Researcher: The target is bacterial acetylglutamate kinase: MKNINDMGGKAIGLSGKDGKLLVAEKVKDKEIGFVGEIVDVDIAIIRDINRHGYIPVIAPLAYGADGNSYNVNADTAAGSIAKALSAEKLVLLTDVEGVLDKEGNLLSSLSRPEIKALINNKTVSGGMIPKVNCCLDALQGGVSETHVIDGRIPHAILLEVFTDSGIGTQITGGK

The starting minibinder is: GVDVNNVALVIYRLDGEPQLVIVFAGLKVRVRVDDDGITVIVFKPEDDPFTDDDEENPNVLVLRVRPRRRR

Predicted structure:
């Protein structure tokens, strides 16, 4: 089994607007600022960077056909990239334990229908709604698994990203 | 410290091998690979650590990504 990055610690920082890596269109109903919706991702440049043993580190700024730069939410940008790559996993970091039930207990594994039900019955609320919607959108777009994990916990949390997680919430496309 | 809500990871396969993409807003990233996996050190530009082993540094987020089977 090979390392994710055989080049050992090389990262390449990119803005999403560099080389039109991320292309966005202005959000239709917005009058102020440059908030965009991603409509294209250049996966060739991402694959080339990874193929050379580097890890792309992408700032969520996108190119607009009007010549403007558009800010995109980091989770949304990651979701768009994941869909374009047909990714195995999308991992969204959060400042809470994960998706909680009404009693405050961590729900460690949820299917797409289960998370939709939790949204509908208001168990999932507030700032978690955009994160789980990003996960649902990614799953609908072909991403195999999504995770919402507590980013405040020491680095041991991410040891299990490629295996069944003992931390956070895994959301999958199962019925 | 680091706002973890501004960090996301994408893992996909390229020619059968897992690859990592990092998405962040307003942060710097240092990456190290060792026998235990990939260590990603995330920090604000003004908080660049001189050592990335400081697990209790409140200004640095240290992420371990386990792409490797043990050994």
């Amino acid at each position: 089994m090979k390392n994710i990055n055989d080049m050992g610690g090389k990262a390449i920082g990119l803005s999403g607007k560099d080389g039109k890596l991320l292309v966005a269109e202005k959000v239709k109903d917005k009058e102020i600022g440059f908030v965009g919706e991603i409509v294209d991702v250049d996966i060739a440049i991402i694959r080339d960077i990874n193929r050379h043993g580097y890890i792309p580190v992408i700032a969520p700024l996108a190119y607009g056909a009007d010549g403007n730069s558009y800010n995109v939410n980091a989770d949304t940008a990651a979701g768009s990239i994941a869909k374009a790559l047909s990714a195995e996993k999308l991992v969204l970091l959060t400042d809470v334990e994960g998706v909680l039930d009404k009693e405050g207990n961590l729900l460690s594994s949820l299917s797409r229908p289960e998370i939709k039900a939790l949204i509908n019955n208001k168990t999932v609320s507030g700032g978690m709604i955009p994160k789980v919607n990003c996960c649902l959108d990614a799953l609908q777009g072909g991403v195999s698994e999504t995770h919402v994990i507590d980013g405040r916990i020491p680095h041991a949390i991410l040891l299990e990203v490629f295996t069944d997680s003992g931390i956070g919430t895994q959301i999958t496309g199962g019925k | 410290g680091v706002d973890v809500n501004n960090v996301a990871l994408v893992i996909y396969r390229l020619d059968g091998e897992p690859q990592l993409v990092i998405v962040f807003a307003g942060l710097k990233v240092r990456v190290r690979v060792d026998d235990d996996g990939i260590t990603v050190i995330v920090f604000k530009p003004e908080d660049d650590p001189f050592t990335d082993d400081d697990e209790e540094n409140p200004n640095v987020l240290v992420l371990r990504v386990r792409p490797r089977r043990r050994r």

Modeller: All structures and effects described here come from computational prediction, not measurement.

Researcher: What does Ile11Leu do? The binder's Ile11 pairs its backbone with target Glu88 and Lys89 and rests against Lys89, Val161 and Phe162.

Modeller: The variant ranks about level with the start, which remains the baseline. Leucine keeps those contacts, and binder Arg68 gains a hydrogen bond to the target's Phe162 backbone. Either hydrophobic isomer seems to fit.

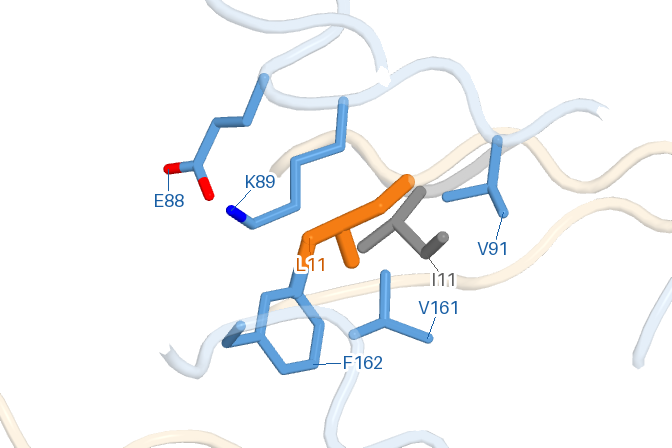
Ile11Leu, with the old side chain gray, the new one orange, and target Glu88, Lys89, Val161 and Phe162 blue. Only one of the repeated predictions is pictured each time, with dashes for its possible hydrogen bonds; the discussion ignores those that don't recur across predictions.

Researcher: And Phe24Pro? That phenylalanine, in the binder's second strand, touches target Val57 and shares a backbone hydrogen bond with Ile58.

Modeller: This is a far poorer predicted binder, so it is dropped. The binder sits differently, with the proline against target Asn50 and Ile55. Proline lacks an amide hydrogen and restricts the backbone, which probably disrupts strand pairing.

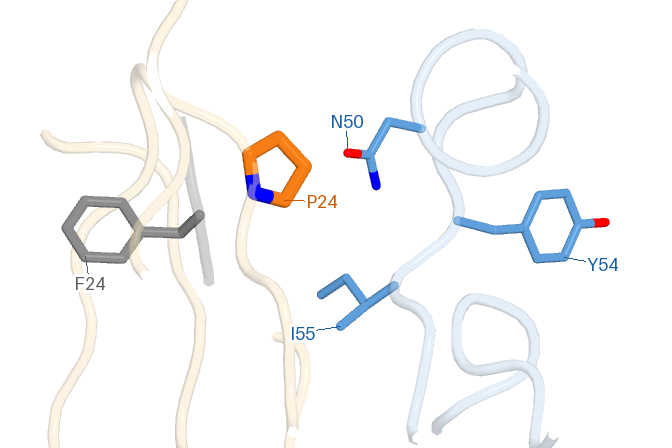
Phe24Pro, with the old binder overlaid on the new pose, near target Asn50, Tyr54 and Ile55.

Researcher: What about Asp48Glu/Pro67Leu, both in loops? Asp48 has no consistent target contact, while Pro67 leans on target Phe162.

Modeller: The pair ranks higher and becomes the baseline. Neither new residue holds a steady contact, and binder Ile11 loses target Val161, so the contacts don't explain the gain. Neither substitution can be credited alone.

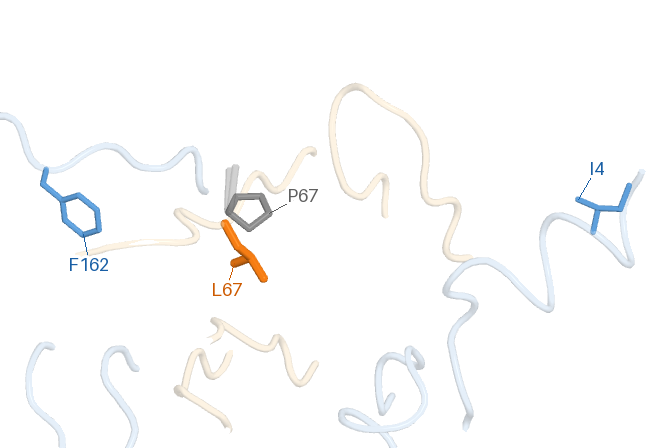
Pro67Leu, shown with target Ile4 and Phe162.

Researcher: In the binder's first strand, Leu14 lies against target Arg47, Asn50 and Arg51. How does Leu14Asp fare?

Modeller: It is predicted to be harmless but no help, so leucine stays. Aspartate replaces that packing with a salt bridge to target Arg51. On this positively charged patch, the two interactions may be worth about the same.

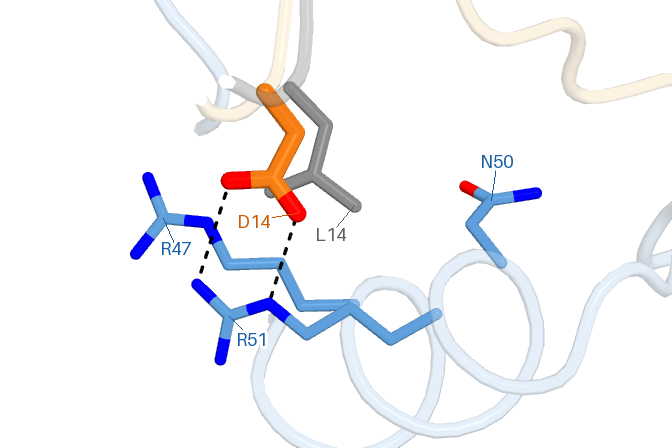
Leu14Asp beside target Arg47, Asn50 and Arg51.

Researcher: Take Val4Pro/Arg68Pro, both in loops. Val4 contacts target Leu93, Thr94, Asp95 and Gly151, and Arg68 touches target Glu160.

Modeller: The ranking hardly moves, and the baseline stands. Pro4 keeps valine's partners, Pro68 only grazes target Glu88 and Lys89, and binder Asp3 comes near the target's like-charged Asp95. Proline's compact ring plausibly stands in for valine, though opposing effects could be cancelling.

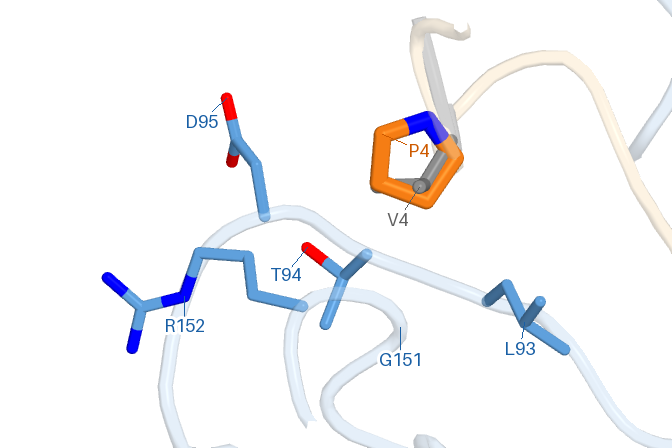
Val4Pro with target Leu93, Thr94, Asp95 and Gly151.

Researcher: And Val62Leu/Arg68Tyr? Val62, in the fifth strand, just brushes target Pro154, and Arg68 again starts against target Glu160.

Modeller: Together they are computed to be neutral, and neither is kept. Leu62 lightly touches target His155, Ala156 and Ile157, while Tyr68 lies against Glu160 and hydrogen-bonds to it. That bond may offer little over bonding with water.

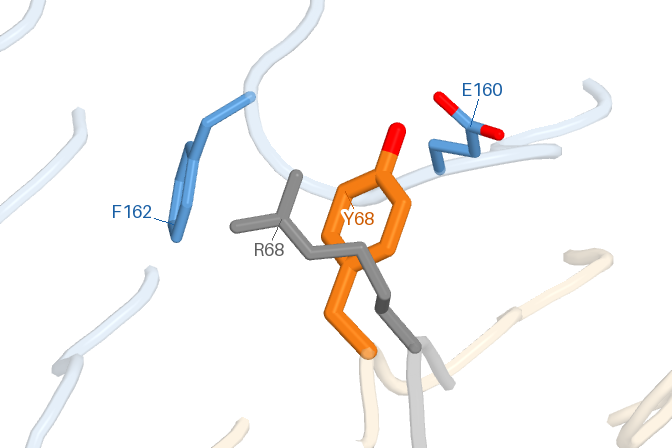
Arg68Tyr near target Glu160 and Phe162.

Researcher: Binder Leu63, in the fifth strand, makes only glancing contact with target Leu93. What happens with Leu63Met?

Modeller: It ranks about the same, leaving the baseline unchanged. Methionine settles against target Leu93 and Ile157, and binder Arg64 gains a backbone hydrogen bond with that isoleucine. The cost of ordering a more flexible side chain may offset the added contact.

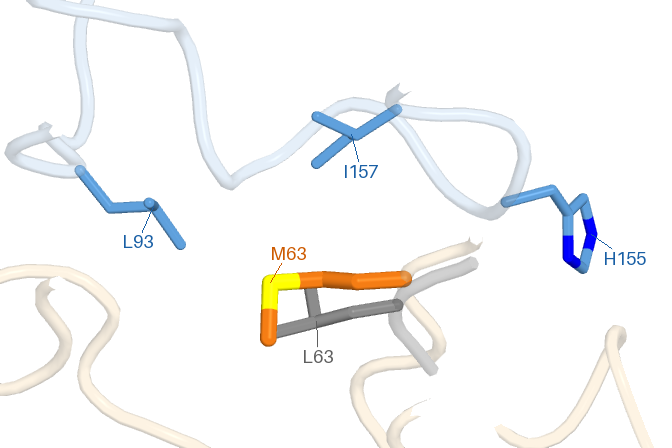
Leu63Met among target Leu93, His155 and Ile157.

Researcher: What of Leu20Ser, in the second strand? Leucine's backbone hydrogen-bonds to target Asn50, and its side chain meets target Ile55.

Modeller: This is a comparable predicted binder and isn't carried forward. Serine keeps the backbone bond, but both it and binder Ile38 are out of contact with target Ile55, while binder Leu61 picks up target Leu93. Leucine's bulk at position 20 appears dispensable.

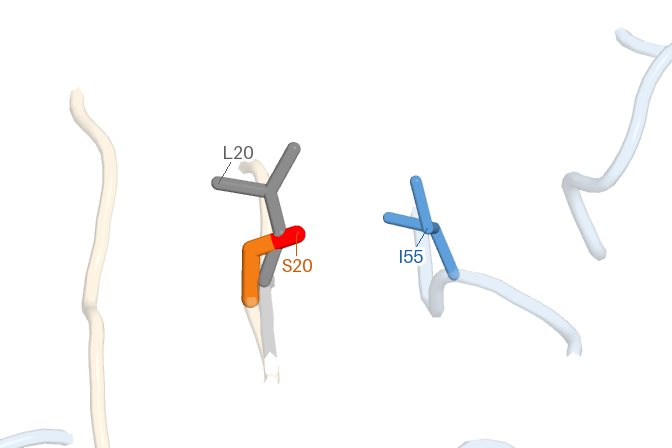
Leu20Ser next to target Ile55.

Researcher: How about Phe24Asp? The phenylalanine has its side chain on target Val57 and its backbone paired with Ile58.

Modeller: That substitution is computed to be favorable and joins the baseline. Aspartate keeps the backbone pairing but gives up Val57. Binder Arg13 and Val62 gain contact with target Glu88 and His155, respectively, while binder Asn5 and Val7 lose hydrogen bonds to target Asp95 and Leu93. Alongside the proline result, this suggests the backbone matters more than the ring, though the gain itself has no clear explanation.

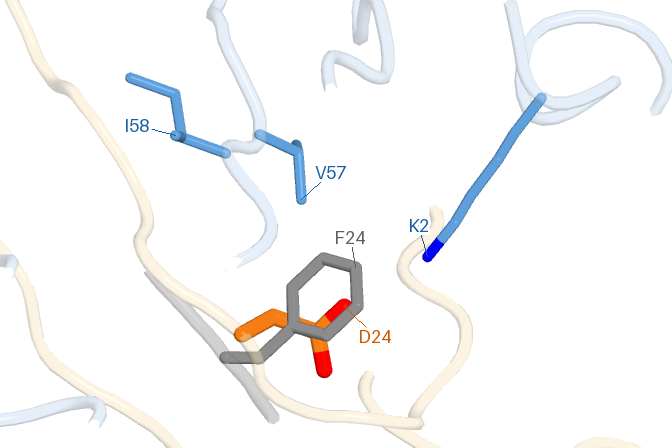
Phe24Asp with target Lys2, Val57 and Ile58.

Researcher: Next door, binder Val23 sits against target Pro60, Ala74 and Ala78. What does Val23Trp do?

Modeller: It ranks lower, so valine stays. Tryptophan keeps those partners, adds target Leu22, Ile58, Ala59, Val72, Ala77 and Ile81, and hydrogen-bonds to the Ala74 backbone. Some contacts form elsewhere, including binder Val7's backbone bond, but binder Val10 loses target Ala78. The large ring may crowd the space beside the target's helix, outweighing what it adds.

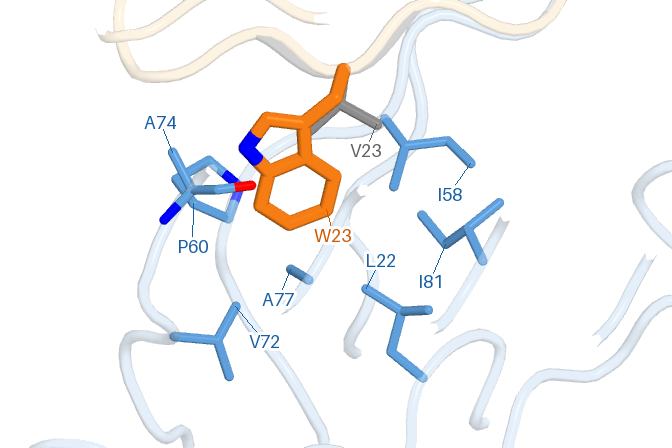
Val23Trp amid target Leu22, Ile58, Pro60, Val72, Ala74, Ala77 and Ile81.

Researcher: And Leu20Ala? Leucine still touches target Ile55 and bonds through its backbone to target Asn50.

Modeller: The variant is a better predicted binder and becomes the baseline. The Asn50 bond persists, binder Asn5 and Val7 recover their hydrogen bonds, and binder Ile11 regains target Val161. Binder positions 20 and 38 lose target Ile55, and binder Glu55 and Val62 lose target His155. A small side chain may let the strands settle. Serine brought no gain, so being nonpolar may also matter, although that comparison used an earlier baseline.

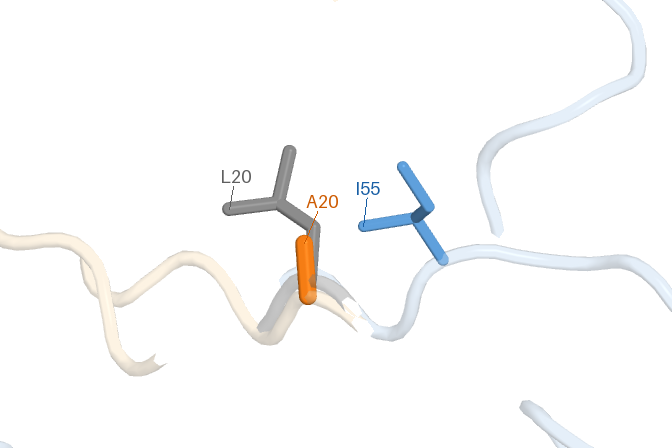
Leu20Ala beside target Ile55.

Researcher: Binder Ile22 pairs its backbone with target Pro56 and Ile58 and contacts Ile55 and Val57. How does Ile22Val compare?

Modeller: There is little change in rank, and isoleucine is retained. Valine preserves the pairing and the Val57 contact but loses Ile55, and binder Ile11 slips off target Val161. Both residues are beta-branched and suit strands, which probably matters more than one carbon.

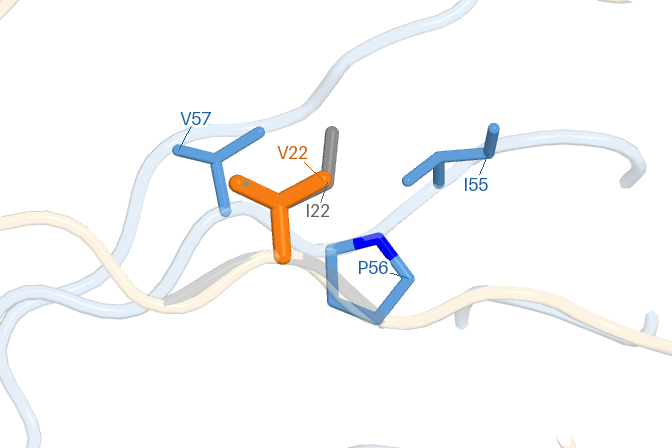
Ile22Val with target Ile55, Pro56 and Val57.

Researcher: What about Val65Leu, where the fifth-strand valine rests on target Leu159?

Modeller: It is predicted to be harmless, without displacing the baseline. Leucine meets the same residue, while binder Arg13 stops packing against target Glu88. There seems to be room for a larger aliphatic group, but no reward for it.

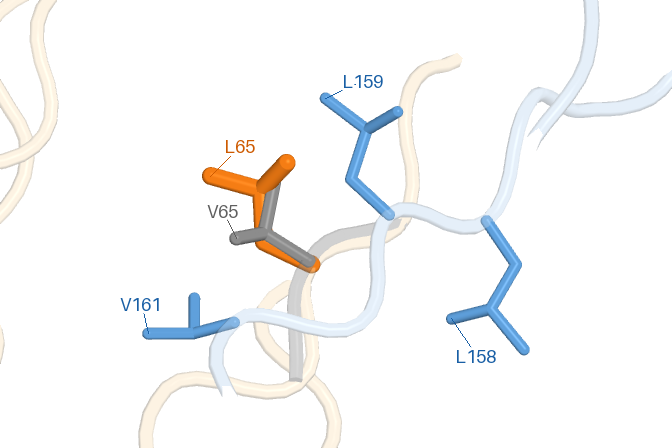
Val65Leu near target Leu158, Leu159 and Val161.

Researcher: In the first strand, binder Leu9 forms a backbone hydrogen bond with target Val91. What comes of Leu9Thr?

Modeller: The substitution is computed to be unfavorable and is set aside. Threonine makes the same bond, so the contacts leave the drop unexplained. A shorter, more polar side chain might suit these surroundings or the binder's own fold less well.

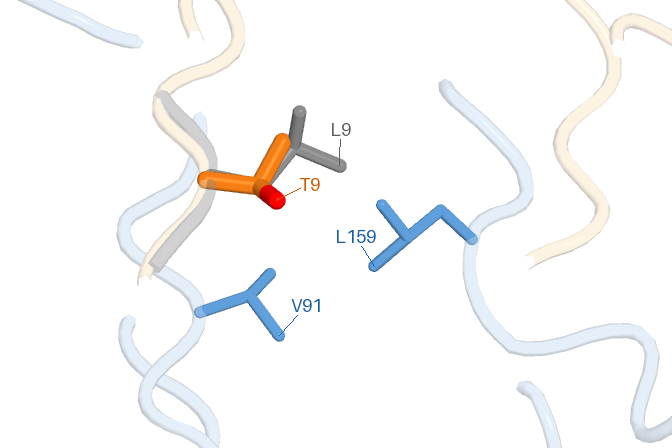
Leu9Thr with target Val91 and Leu159.

Researcher: And Gln19Leu/Arg66Leu? Gln19 touches target Asn50. Arg66 pairs its backbone with target Leu159 and Val161, and lies against Glu160 in a salt bridge.

Modeller: This variant ranks far lower, and the baseline holds. Leu19 still touches target Asn50 and Leu66 still touches Glu160, but the salt bridge and position 66's backbone bonds vanish. Binder Val7 loses its backbone bond too, and binder Ile11 and Arg13 lose some packing. Removing the charge pair may loosen the fifth strand, though the effect can't be assigned to either substitution alone.

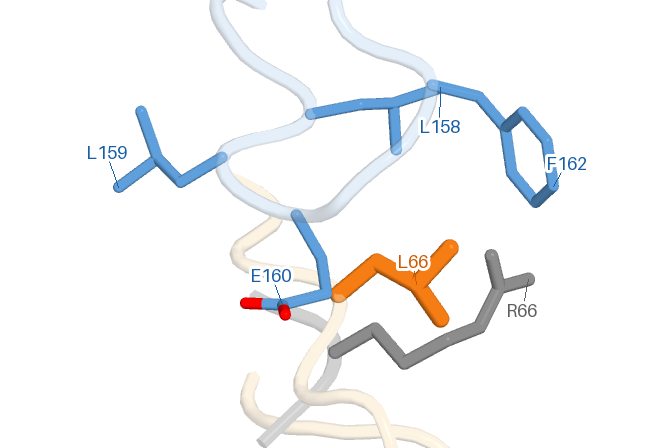
Arg66Leu alongside target Leu158, Leu159, Glu160 and Phe162.

Researcher: Binder Leu67 only skims target Val161 and Phe162 from its loop. What does Leu67Val do?

Modeller: It is predicted to be harmful, so leucine remains. Valine has no lasting target contact, binder Ile11 loses target Val161, and binder Val31 loses target Lys10. Branching close to the backbone may shift the loop, but that is tentative given how little leucine touches.

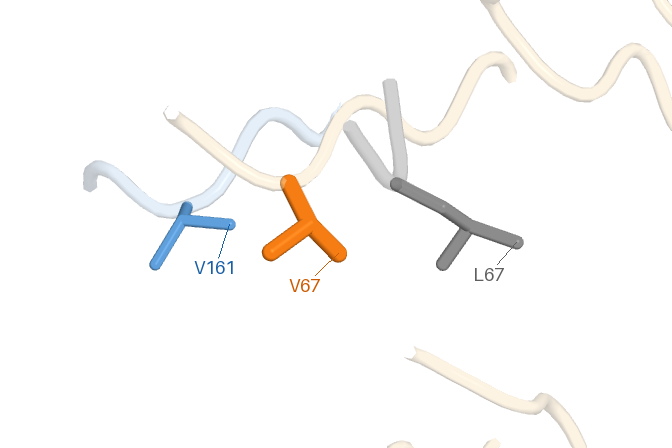
Leu67Val, shown with target Val161.

Researcher: Which design ranks highest overall?

Modeller: The one carrying Leu20Ala/Phe24Asp/Asp48Glu/Pro67Leu, a far better predicted binder than the start, with a confidently modelled interface: GVDVNNVALVIYRLDGEPQAVIVDAGLKVRVRVDDDGITVIVFKPEDEPFTDDDEENPNVLVLRVRLRRRR

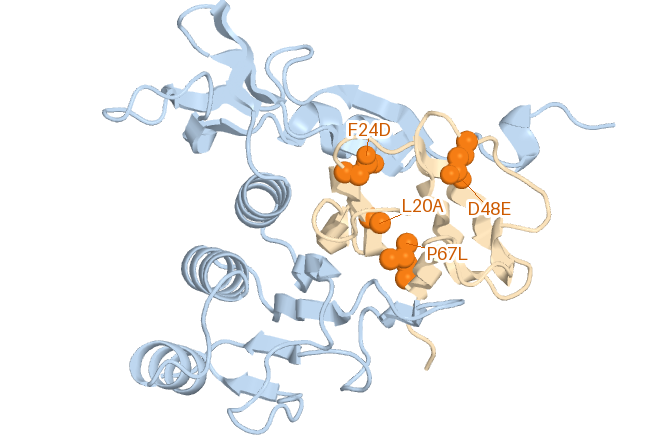
The whole final complex, with the target pale blue, the binder pale orange and side chains that differ from the start as orange spheres.

Researcher: So what does this target want from a binder?

Modeller: The predictions favor strands that pair with the target's backbone along three stretches. Binder Val7, Leu9 and Ile11 run along target Glu88 to Leu93. Binder Ile22 and Asp24 pair with the target's Pro56 to Ile58 segment. Binder Val62, Arg64 and Arg66 follow target Ile157 to Val161.

Around that framework, they favor modest nonpolar side chains on the binder: alanine at 20, leucine at 9 and 67, and valine at 23, which joins Val10 against the helix bearing target Ala78. Binder positions 11, 22, 63 and 65 tolerate similar hydrophobic replacements, and aspartate ranks above phenylalanine at 24. The best design also matches polar groups, with binder Tyr12 bonding to target Asn50, and binder Arg13, Asp15 and Arg66 forming salt bridges with target Glu88, Arg51 and Glu160, respectively.

The predictions argue against proline at binder position 24, tryptophan at 23, threonine at 9, valine at 67, and leucines at 19 and 66 together. Extra contacts alone don't reliably raise the ranking, while both of the largest drops coincide with lost backbone pairing at a substituted position.